Student: The target is a stress protein of the CspA family, with this sequence: MQEGTVKFFNEAKGFGFITPADGSKDIFVHSSGLNTRSIQENDKVVFDVQKSDKGLNAVNVKLA

The starting antibody Fv is: VH: DVQLVESGGGLVQPGGSRKLSCAASGFTFSKYAMHWVRQAPEMGLEWVAYIQGGNDNQYYGDTVKGRFTISRDNPKNTLFLQMTSLRSEDTAMYYCARDLGDMFIPIFAMAYWGQGTSVTVSS VL: NIMLTQSPSSLAVSAGERVTMSCKSTQSLFQKYLKKIQLAWYQQKPGQSPKLLIYWASTRASGVPDRFTGSGSGTDFTLTINSVQPEDLAVYYCHQSYDGDTFGGGTKLEIK

This is the structural model for those sequences.
């Protein structure tokens, strides 16, 4: 489980990006990967990383 | 193979109500955003409503807001559109559609469409 | 509200000809975090449901013939059909998904 800050989240379209605290590049988050009702820009979060053939996704995203 | 089949259309009087269904198969229904799009003969395509996968948040076009309700029954793989206070301008073919993208890559383009179900609002 | 204006409203060409049609939006459709243009093109043949042709302005959907090409950026977009075929008789719609969802009014293509 990693820490990060929400860079943005488009609630209507159900996607956004998280900036990891370790300085790695921004990671995509889909609304289906949220374990919280919603997130917004500048929220502090914890999350896991899931790899697919399309790249990396944040999953199990919770407010920190 | 993704399949979407709309049903529940027909003739209805102004001020009446009707509930449309869209039966989905061939994909994990609950994870995908779903749309209703309608087409009046004179208006072309009009986006009607959207329900997110995952959290089921709902969004509506201005012309139907307050009168139509999109919903889904994820265990039954079924999308619904509840229409109330129907007007003659709601006469259209109603399509359900699924996004091409998934939880890993958002695309926001509707690659999978049903055949449509026709709603006629007439006295 | 993002409006899309398609032109021309209709045209007729002979099979084998090259066709271009325009879609103009009232604001940029570039999503800076996705680095994608949120514009799509759909084909609707008579009596059929719409079919996705192009997404992200220029990416062909699976199974779409390579005679269909999307291009453009900012607010100005073009669908091109190189060497039109008889089965390309349809209305073509552009669609934006940047803010809400909006379709253009359509361009009707007839084949002589």
């Amino acid at each position: 489980m990693q820490e990060g800050t929400v860079k943005f989240f488009n609630e209507a379209k159900g996607f956004g990006f998280i900036t990891p605290a370790d300085g790695s590049k921004d990671i995509f988050v889909h609304s289906s990967g949220l374990n919280t009702r919603s997130i917004q820009e500048n929220d502090k979060v914890v999350f896991d990383v899931q790899k697919s053939d399309k790249g990396l996704n944040a999953v199990n995203v919770k407010l920190a | 193979d993704v399949q979407l089949v709309e049903s529940g259309g027909g003739l209805v009087q102004p001020g009446g109500s009707r509930k449309l269904s869209c039966a989905a198969s061939g994909f994990t229904f609950s994870k995908y955003a779903m749309h209703w799009v309608r087409q009046a003969p004179e208006m072309g395509l009009e986006w009607v409503a959207y329900i997110q996968g995952g959290n089921d948040n709902q969004y509506y076009g201005d012309t139907v807001k307050g009168r139509f309700t999109i919903s889904r029954d994820n265990p039954k793989n079924t999308l619904f559109l509840q229409m109330t206070s129907l007007r003659s301008e709601d006469t259209a073919m109603y399509y359900c559609a699924r996004d091409l993208g998934d939880m890993f890559i958002p695309i926001f383009a509707m690659a999978y469409w049903g055949q449509g179900t026709s709603v006629t609002v007439s006295s | 509200n993002i409006m899309l204006t398609q032109s021309p409203s209709s045209l007729a060409v002979s099979a084998g000809e090259r066709v271009t049609m325009s879609c103009k939006s009232t604001q940029s459709l570039f999503q800076k975090y996705l680095k994608k243009i949120q514009l799509a093109w759909y084909q609707q043949k008579p009596g059929q449901s719409p079919k996705l042709l192009i997404y992200w302005a220029s990416t062909r959907a699976s199974g779409v013939p390579d005679r269909f090409t999307g291009s453009g950026s900012g607010t100005d977009f073009t669908l091109t059909i190189n060497s039109v075929q008889p089965e390309d008789l349809a209305v073509y719609y552009c669609h934006q998904s940047y803010d809400g969802d909006t379709f253009g009014g359509g361009t009707k293509l007839e084949i002589k």

Where does it sit?

Tutor: On a mostly β-strand surface bearing the aromatics F8, F15, F17, F28 and H30, bordered by loops carrying E11, K13 and K54. All structures and outcomes here are computed predictions; none comes from an assay. Binder residues take H: or L: for heavy or light chain, target residues have no prefix, and numbering is sequential along each chain.

Student: For the first step, tag H:D102→Y: better, worse or tie?

Tutor: Far worse, by prediction. This CDR-H3 aspartate forms a salt bridge with K54, which neutral tyrosine cannot do, and the variant finds no reliable pose.

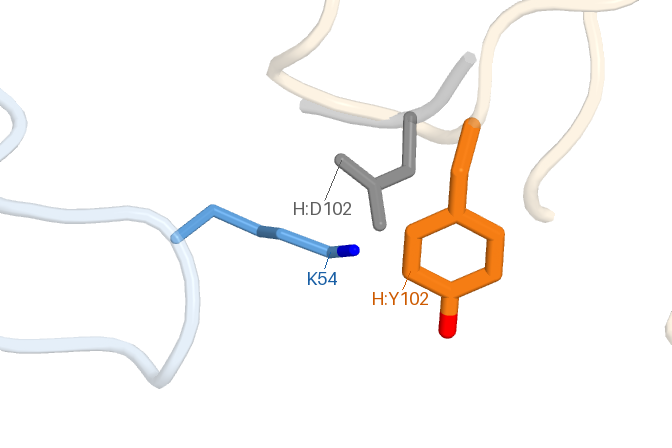
H:D102→Y near K54, with the old side chain gray, the new orange and the target blue. The close-ups each come from a single predicted structure, whose polar contacts are dashed; the discussion ignores those that don't recur across predictions.

Student: What is the net effect of H:Y50→R, H:G54→Y and H:F104→I?

Tutor: A large predicted loss. The first two originally just graze the target, while H:F104 rests against Q50, S52, K54 and N57. Losing that ring may matter, but the pose becomes uncertain and the swaps can't be separated.

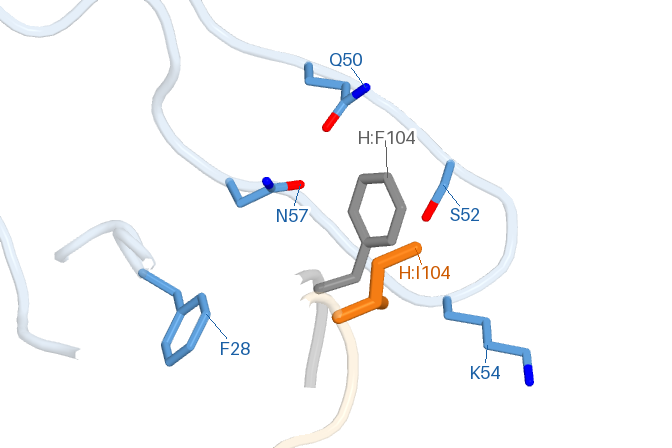
H:F104→I with F28, Q50, S52, K54 and N57.

Student: With H:Y59→S, H:M103→R and L:S97→E, is predicted binding weaker or stronger?

Tutor: Most likely weaker, by prediction, with no dependable pose. Serine may be too short for H:Y59's hydrogen bond to the E11 backbone, and arginine puts a charge where methionine lies against H30. L:S97 only brushes K13.

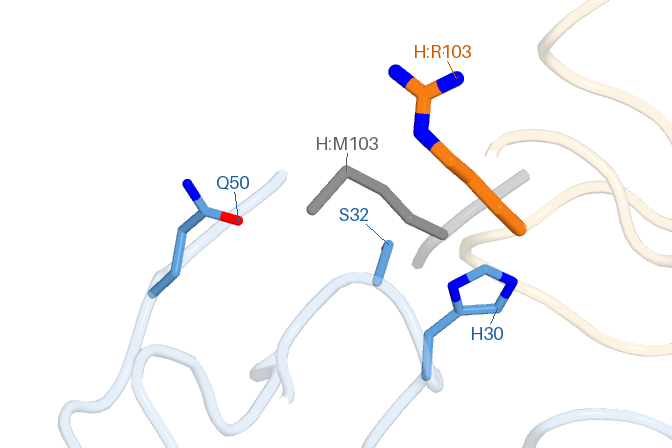
H:M103→R with H30, S32 and Q50.

Student: Suppose H:G53→A and H:D102→Y were present. Is a poorer binder expected?

Tutor: Yes, a poorer one is predicted. The glycine's backbone hydrogen-bonds to S31, but the new placement is unclear. Losing the K54 salt bridge again may be explanation enough.

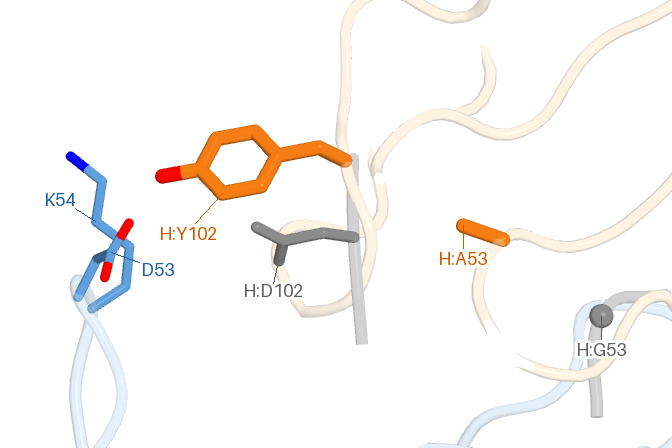
H:D102→Y and H:G53→A, with D53 and K54.

Student: How would you describe the impact of H:Y59→D, H:F108→V and L:D101→N?

Tutor: Strongly negative in the model, which settles on no pose. The swaps remove H:F108's ring from K13 and F15, neutralize L:D101's salt bridge to K13, and put an acid near acidic E11. Any could contribute.

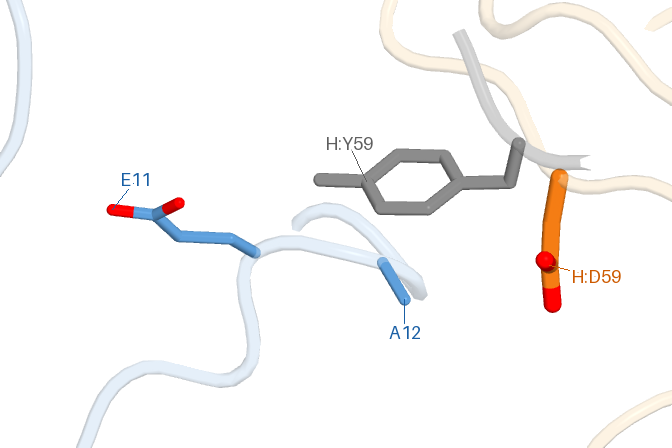
H:Y59→D with E11 and A12.

Student: Your call on L:G100→V: keep, cut or indifferent?

Tutor: Cut; predicted binding worsens. The CDR-L3 glycine's backbone hydrogen-bonds to K13, whereas valine merely brushes A12. H:Y59 loses its E11 bond, and H:Q52 shifts from the E11 and A12 backbone to K13 and G14, suggesting the added bulk disturbs the fit.

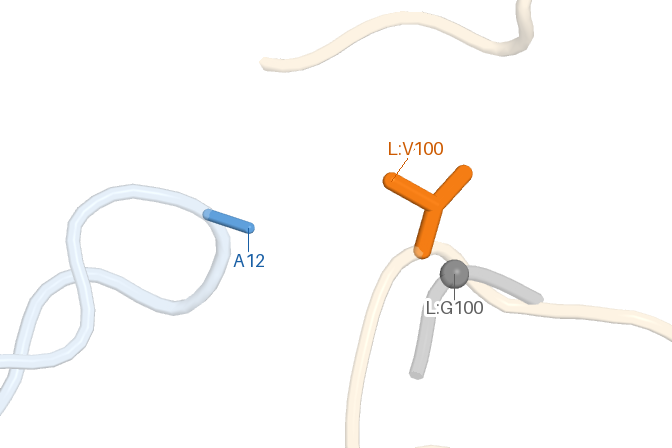
L:G100→V beside A12.

Student: Which tag goes on H:G53→R, H:P106→F and L:L34→R?

Tutor: Far worse, as modelled, and no pose is trustworthy. Originally H:G53 bonds to S31, H:P106 sits on F28 and L:L34 on F15. Larger or charged side chains may crowd these snug contacts.

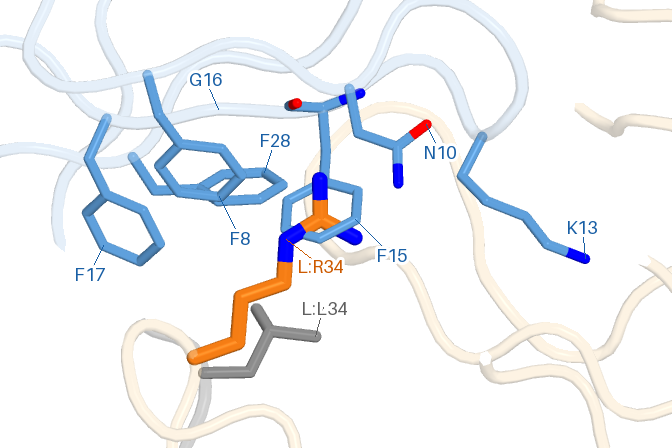
L:L34→R laid onto the earlier design's pose, near F8, K13, F15, F17 and F28.

Student: And the net effect of H:Y50→L with H:I105→E?

Tutor: A predicted gain, making this the running best. Leucine skims A12 and K13 as tyrosine did. Glutamate keeps isoleucine's packing against K54 and adds a salt bridge, a plausible but unisolated cause. H:N55 also gains a hydrogen bond to S31, though a few other contacts lapse.

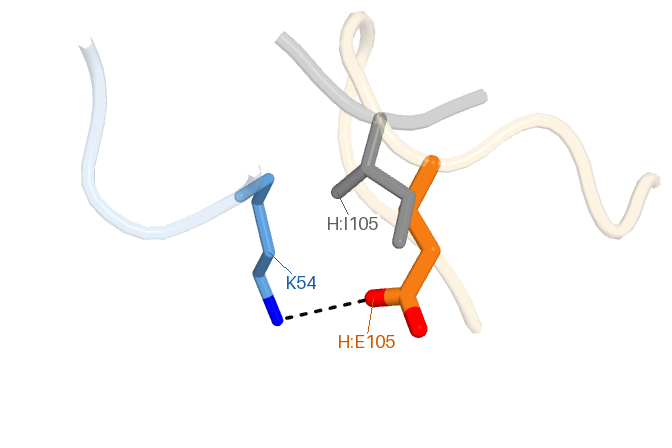
H:I105→E beside K54.

Student: On that design, is H:D102→Y predicted to be weaker or stronger?

Tutor: Weaker, the prediction says. Aspartate now only grazes K54; tyrosine packs against it and hydrogen-bonds to D53, while H:F104 trades K54 for S52. These contacts don't clearly explain the loss.

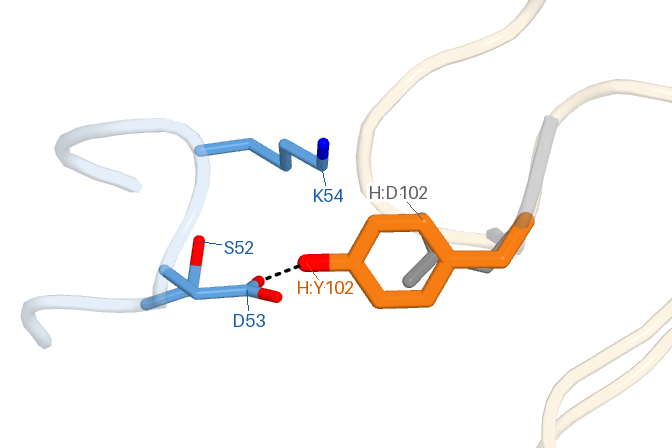
H:D102→Y with S52, D53 and K54.

Student: Would H:N57→K with H:D102→Y be expected to make a poorer binder?

Tutor: Yes, in the model. Where asparagine skims S31, lysine reaches the R37 backbone, and tyrosine again meets D53 and K54. Extra contacts need not mean a better design.

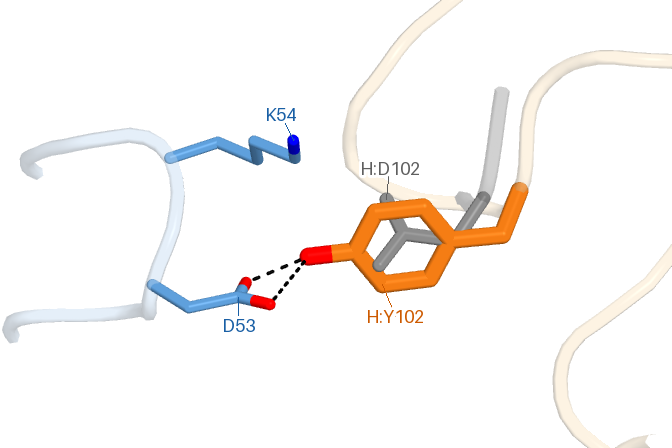
H:D102→Y with D53 and K54.

Student: What impact do H:L50→V, H:E105→Y and L:S97→Y have?

Tutor: Most likely negligible, as modelled, so the running best stands. Valine loses the faint touch on A12 and K13, and L:Y97 grazes K13 like serine. H:Y105 packs on K54 without a salt bridge, so that charge pair seems dispensable here, unless the other swaps compensate.

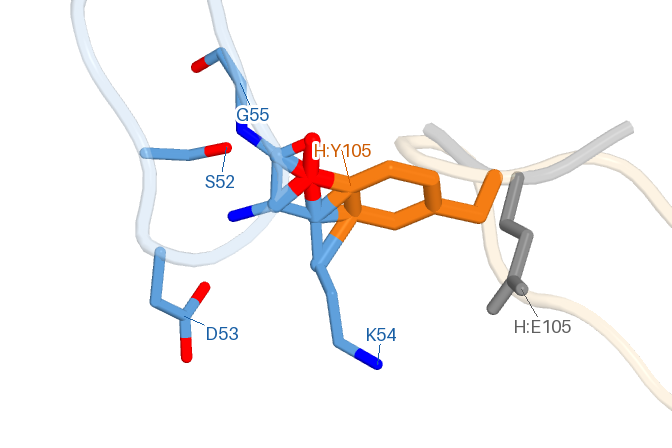
H:E105→Y with S52, D53, K54 and G55.

Student: Keep or cut H:M103→I, H:A111→K and L:Y33→E?

Tutor: Cut; binding is expected to worsen. Isoleucine still meets H30, and H:111 has no steady contact either way. In CDR-L1, tyrosine covers K7, F8 and F17; glutamate loses K7 and sets a charge against two phenylalanines, making it the likeliest suspect.

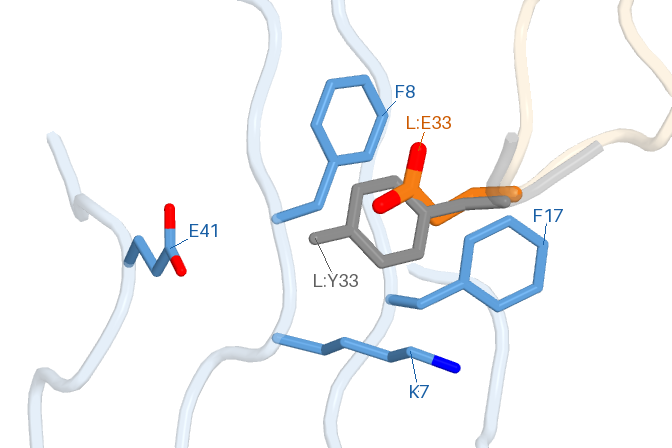
L:Y33→E with K7, F8, F17 and E41.

Student: Better, worse or tie for H:D102→Y with L:Y98→L?

Tutor: Worse, as computed. Either residue at L:98 just grazes N10. H:Y102 contacts D53 and K54 while H:F104 leaves K54, echoing the loss with that swap alone on this design.

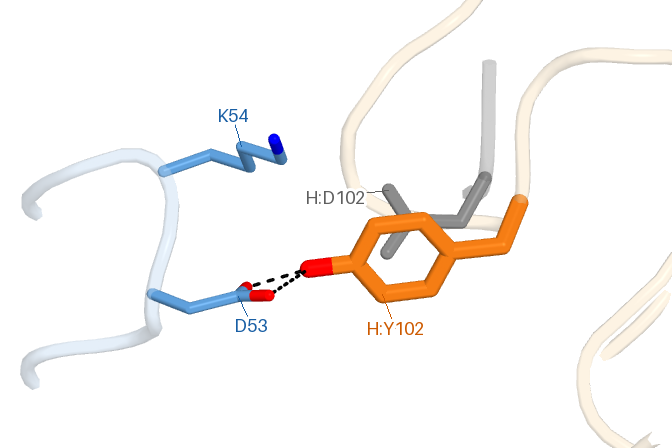
H:D102→Y with D53 and K54.

Student: What is the net result of H:G53→A, H:N57→K and L:G100→V?

Tutor: A predicted gain, and all three enter the running best. Alanine skims H30 and S32 as glycine did, and valine again trades the K13 bond for a touch on A12. The CDR-H2 lysine bonds to the R37 backbone and now forms a salt bridge with E11. That may drive the gain, though each swap has also appeared in a losing variant.

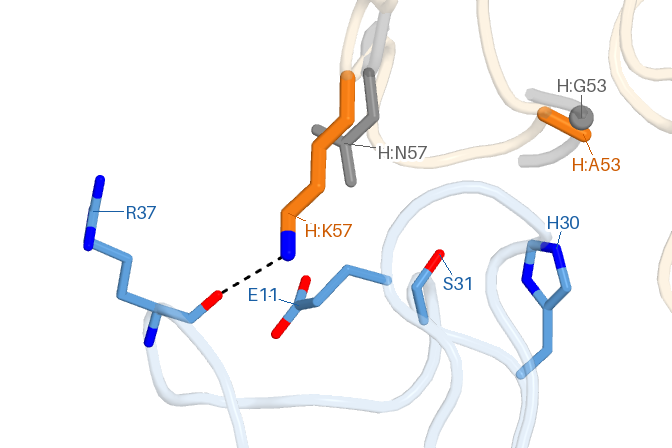
H:N57→K and H:G53→A with E11, H30, S31 and R37.

Student: Is modelled binding weaker or stronger with H:K57→W and H:F108→D?

Tutor: Probably weaker, as predicted. Tryptophan spreads over F9, E11, G14, S31 and the target's L34 and bonds to the E11 backbone, but forfeits the salt bridge and the R37 bond. Aspartate keeps K13 but loses F15, and H:Q52 changes partners. The broader packing apparently doesn't compensate.

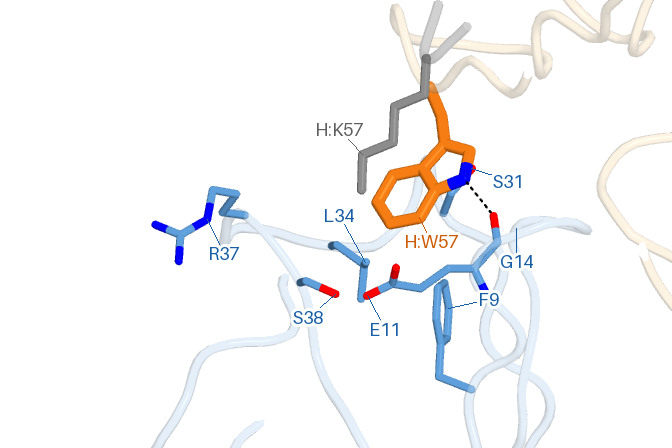
H:K57→W with F9, E11, G14, S31, L34 and R37.

Student: Suppose L:Y98→L alone. Any poorer?

Tutor: No, about as good by prediction, and it isn't carried forward. This position now hydrogen-bonds to N10 through its backbone, which leucine does too.

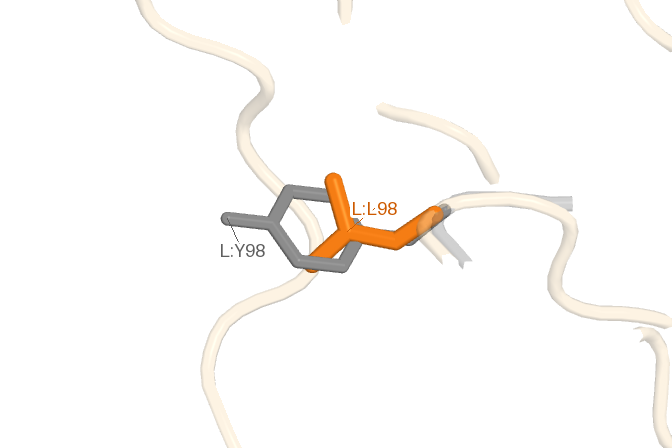
L:Y98→L, with no target residue close enough to draw.

Student: How would you describe H:D102→Y on the running best?

Tutor: Most likely positive, the model says, and it is kept. Aspartate has no steady contact left, and tyrosine lightly touches S52, D53 and K54. That hardly explains a gain, but the reversal suggests this position depends on its surroundings.

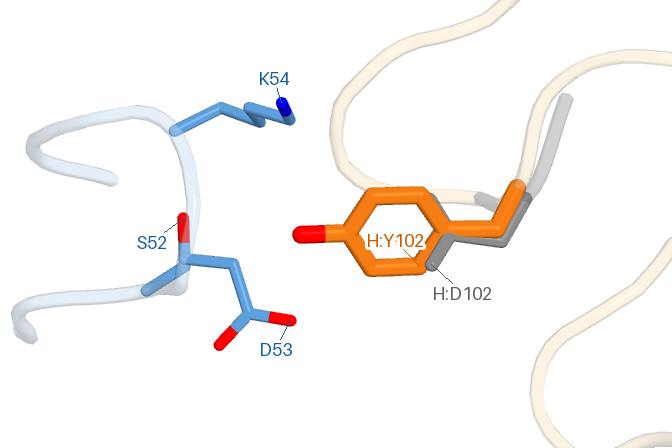
H:D102→Y with S52, D53 and K54.

Student: Your call on H:Q52→R with H:E105→Q?

Tutor: Cut; predicted binding falls sharply, with no credible pose. H:Q52 hydrogen-bonds to S31 and the E11 and A12 backbone, where longer, charged arginine may not fit. H:Q105 cannot form the K54 salt bridge, but its earlier loss was tolerated, so I suspect the arginine more.

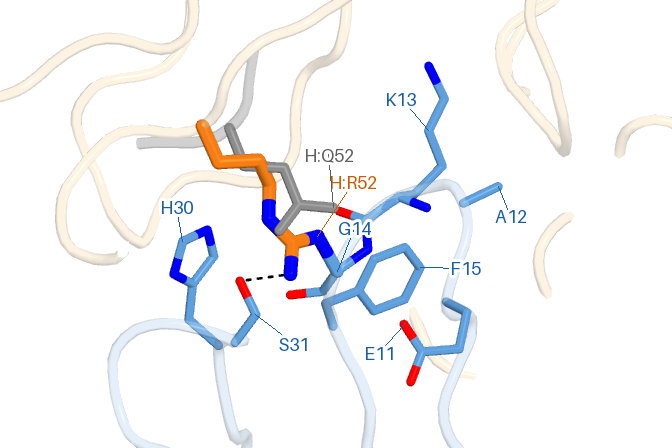
H:Q52→R with E11, A12, K13, H30 and S31.

Student: Which design is best overall?

Tutor: The one with H:Y50→L, H:G53→A, H:N57→K, H:D102→Y, H:I105→E and L:G100→V. It is predicted to bind far better than the start, with a confidently modelled interface: VH: DVQLVESGGGLVQPGGSRKLSCAASGFTFSKYAMHWVRQAPEMGLEWVALIQAGNDKQYYGDTVKGRFTISRDNPKNTLFLQMTSLRSEDTAMYYCARDLGYMFEPIFAMAYWGQGTSVTVSS VL: NIMLTQSPSSLAVSAGERVTMSCKSTQSLFQKYLKKIQLAWYQQKPGQSPKLLIYWASTRASGVPDRFTGSGSGTDFTLTINSVQPEDLAVYYCHQSYDVDTFGGGTKLEIK

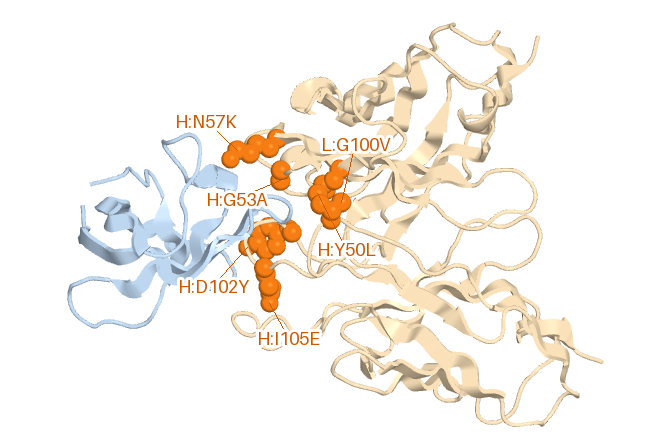
The final complex, target pale blue and binder pale orange, with changed side chains as orange spheres.

Student: So what does this target want?

Tutor: The predictions favor aromatic or nonpolar cover for its exposed rings: L:Y33 on F8 and F17, L:L34 and H:F108 on F15, H:P106 on F28, and H:M103 and H:F104 on H30. Around these they favor opposite charges, with H:K57 at E11, L:D101 at K13 and H:E105 at K54, where tyrosine may also serve. H:Q52, H:N55 and H:Y59 supply hydrogen bonds to the E11 loop and S31.

They disfavor charges on the aromatic patch, arginine at H:52 and shrinking H:Y59, H:F104 or H:F108, though that evidence comes from combined swaps. L:98 tolerates leucine. At H:102 they favor aspartate while it holds K54, and tyrosine only in the later design where that contact is gone, so a rejected swap can be worth revisiting once the interface changes.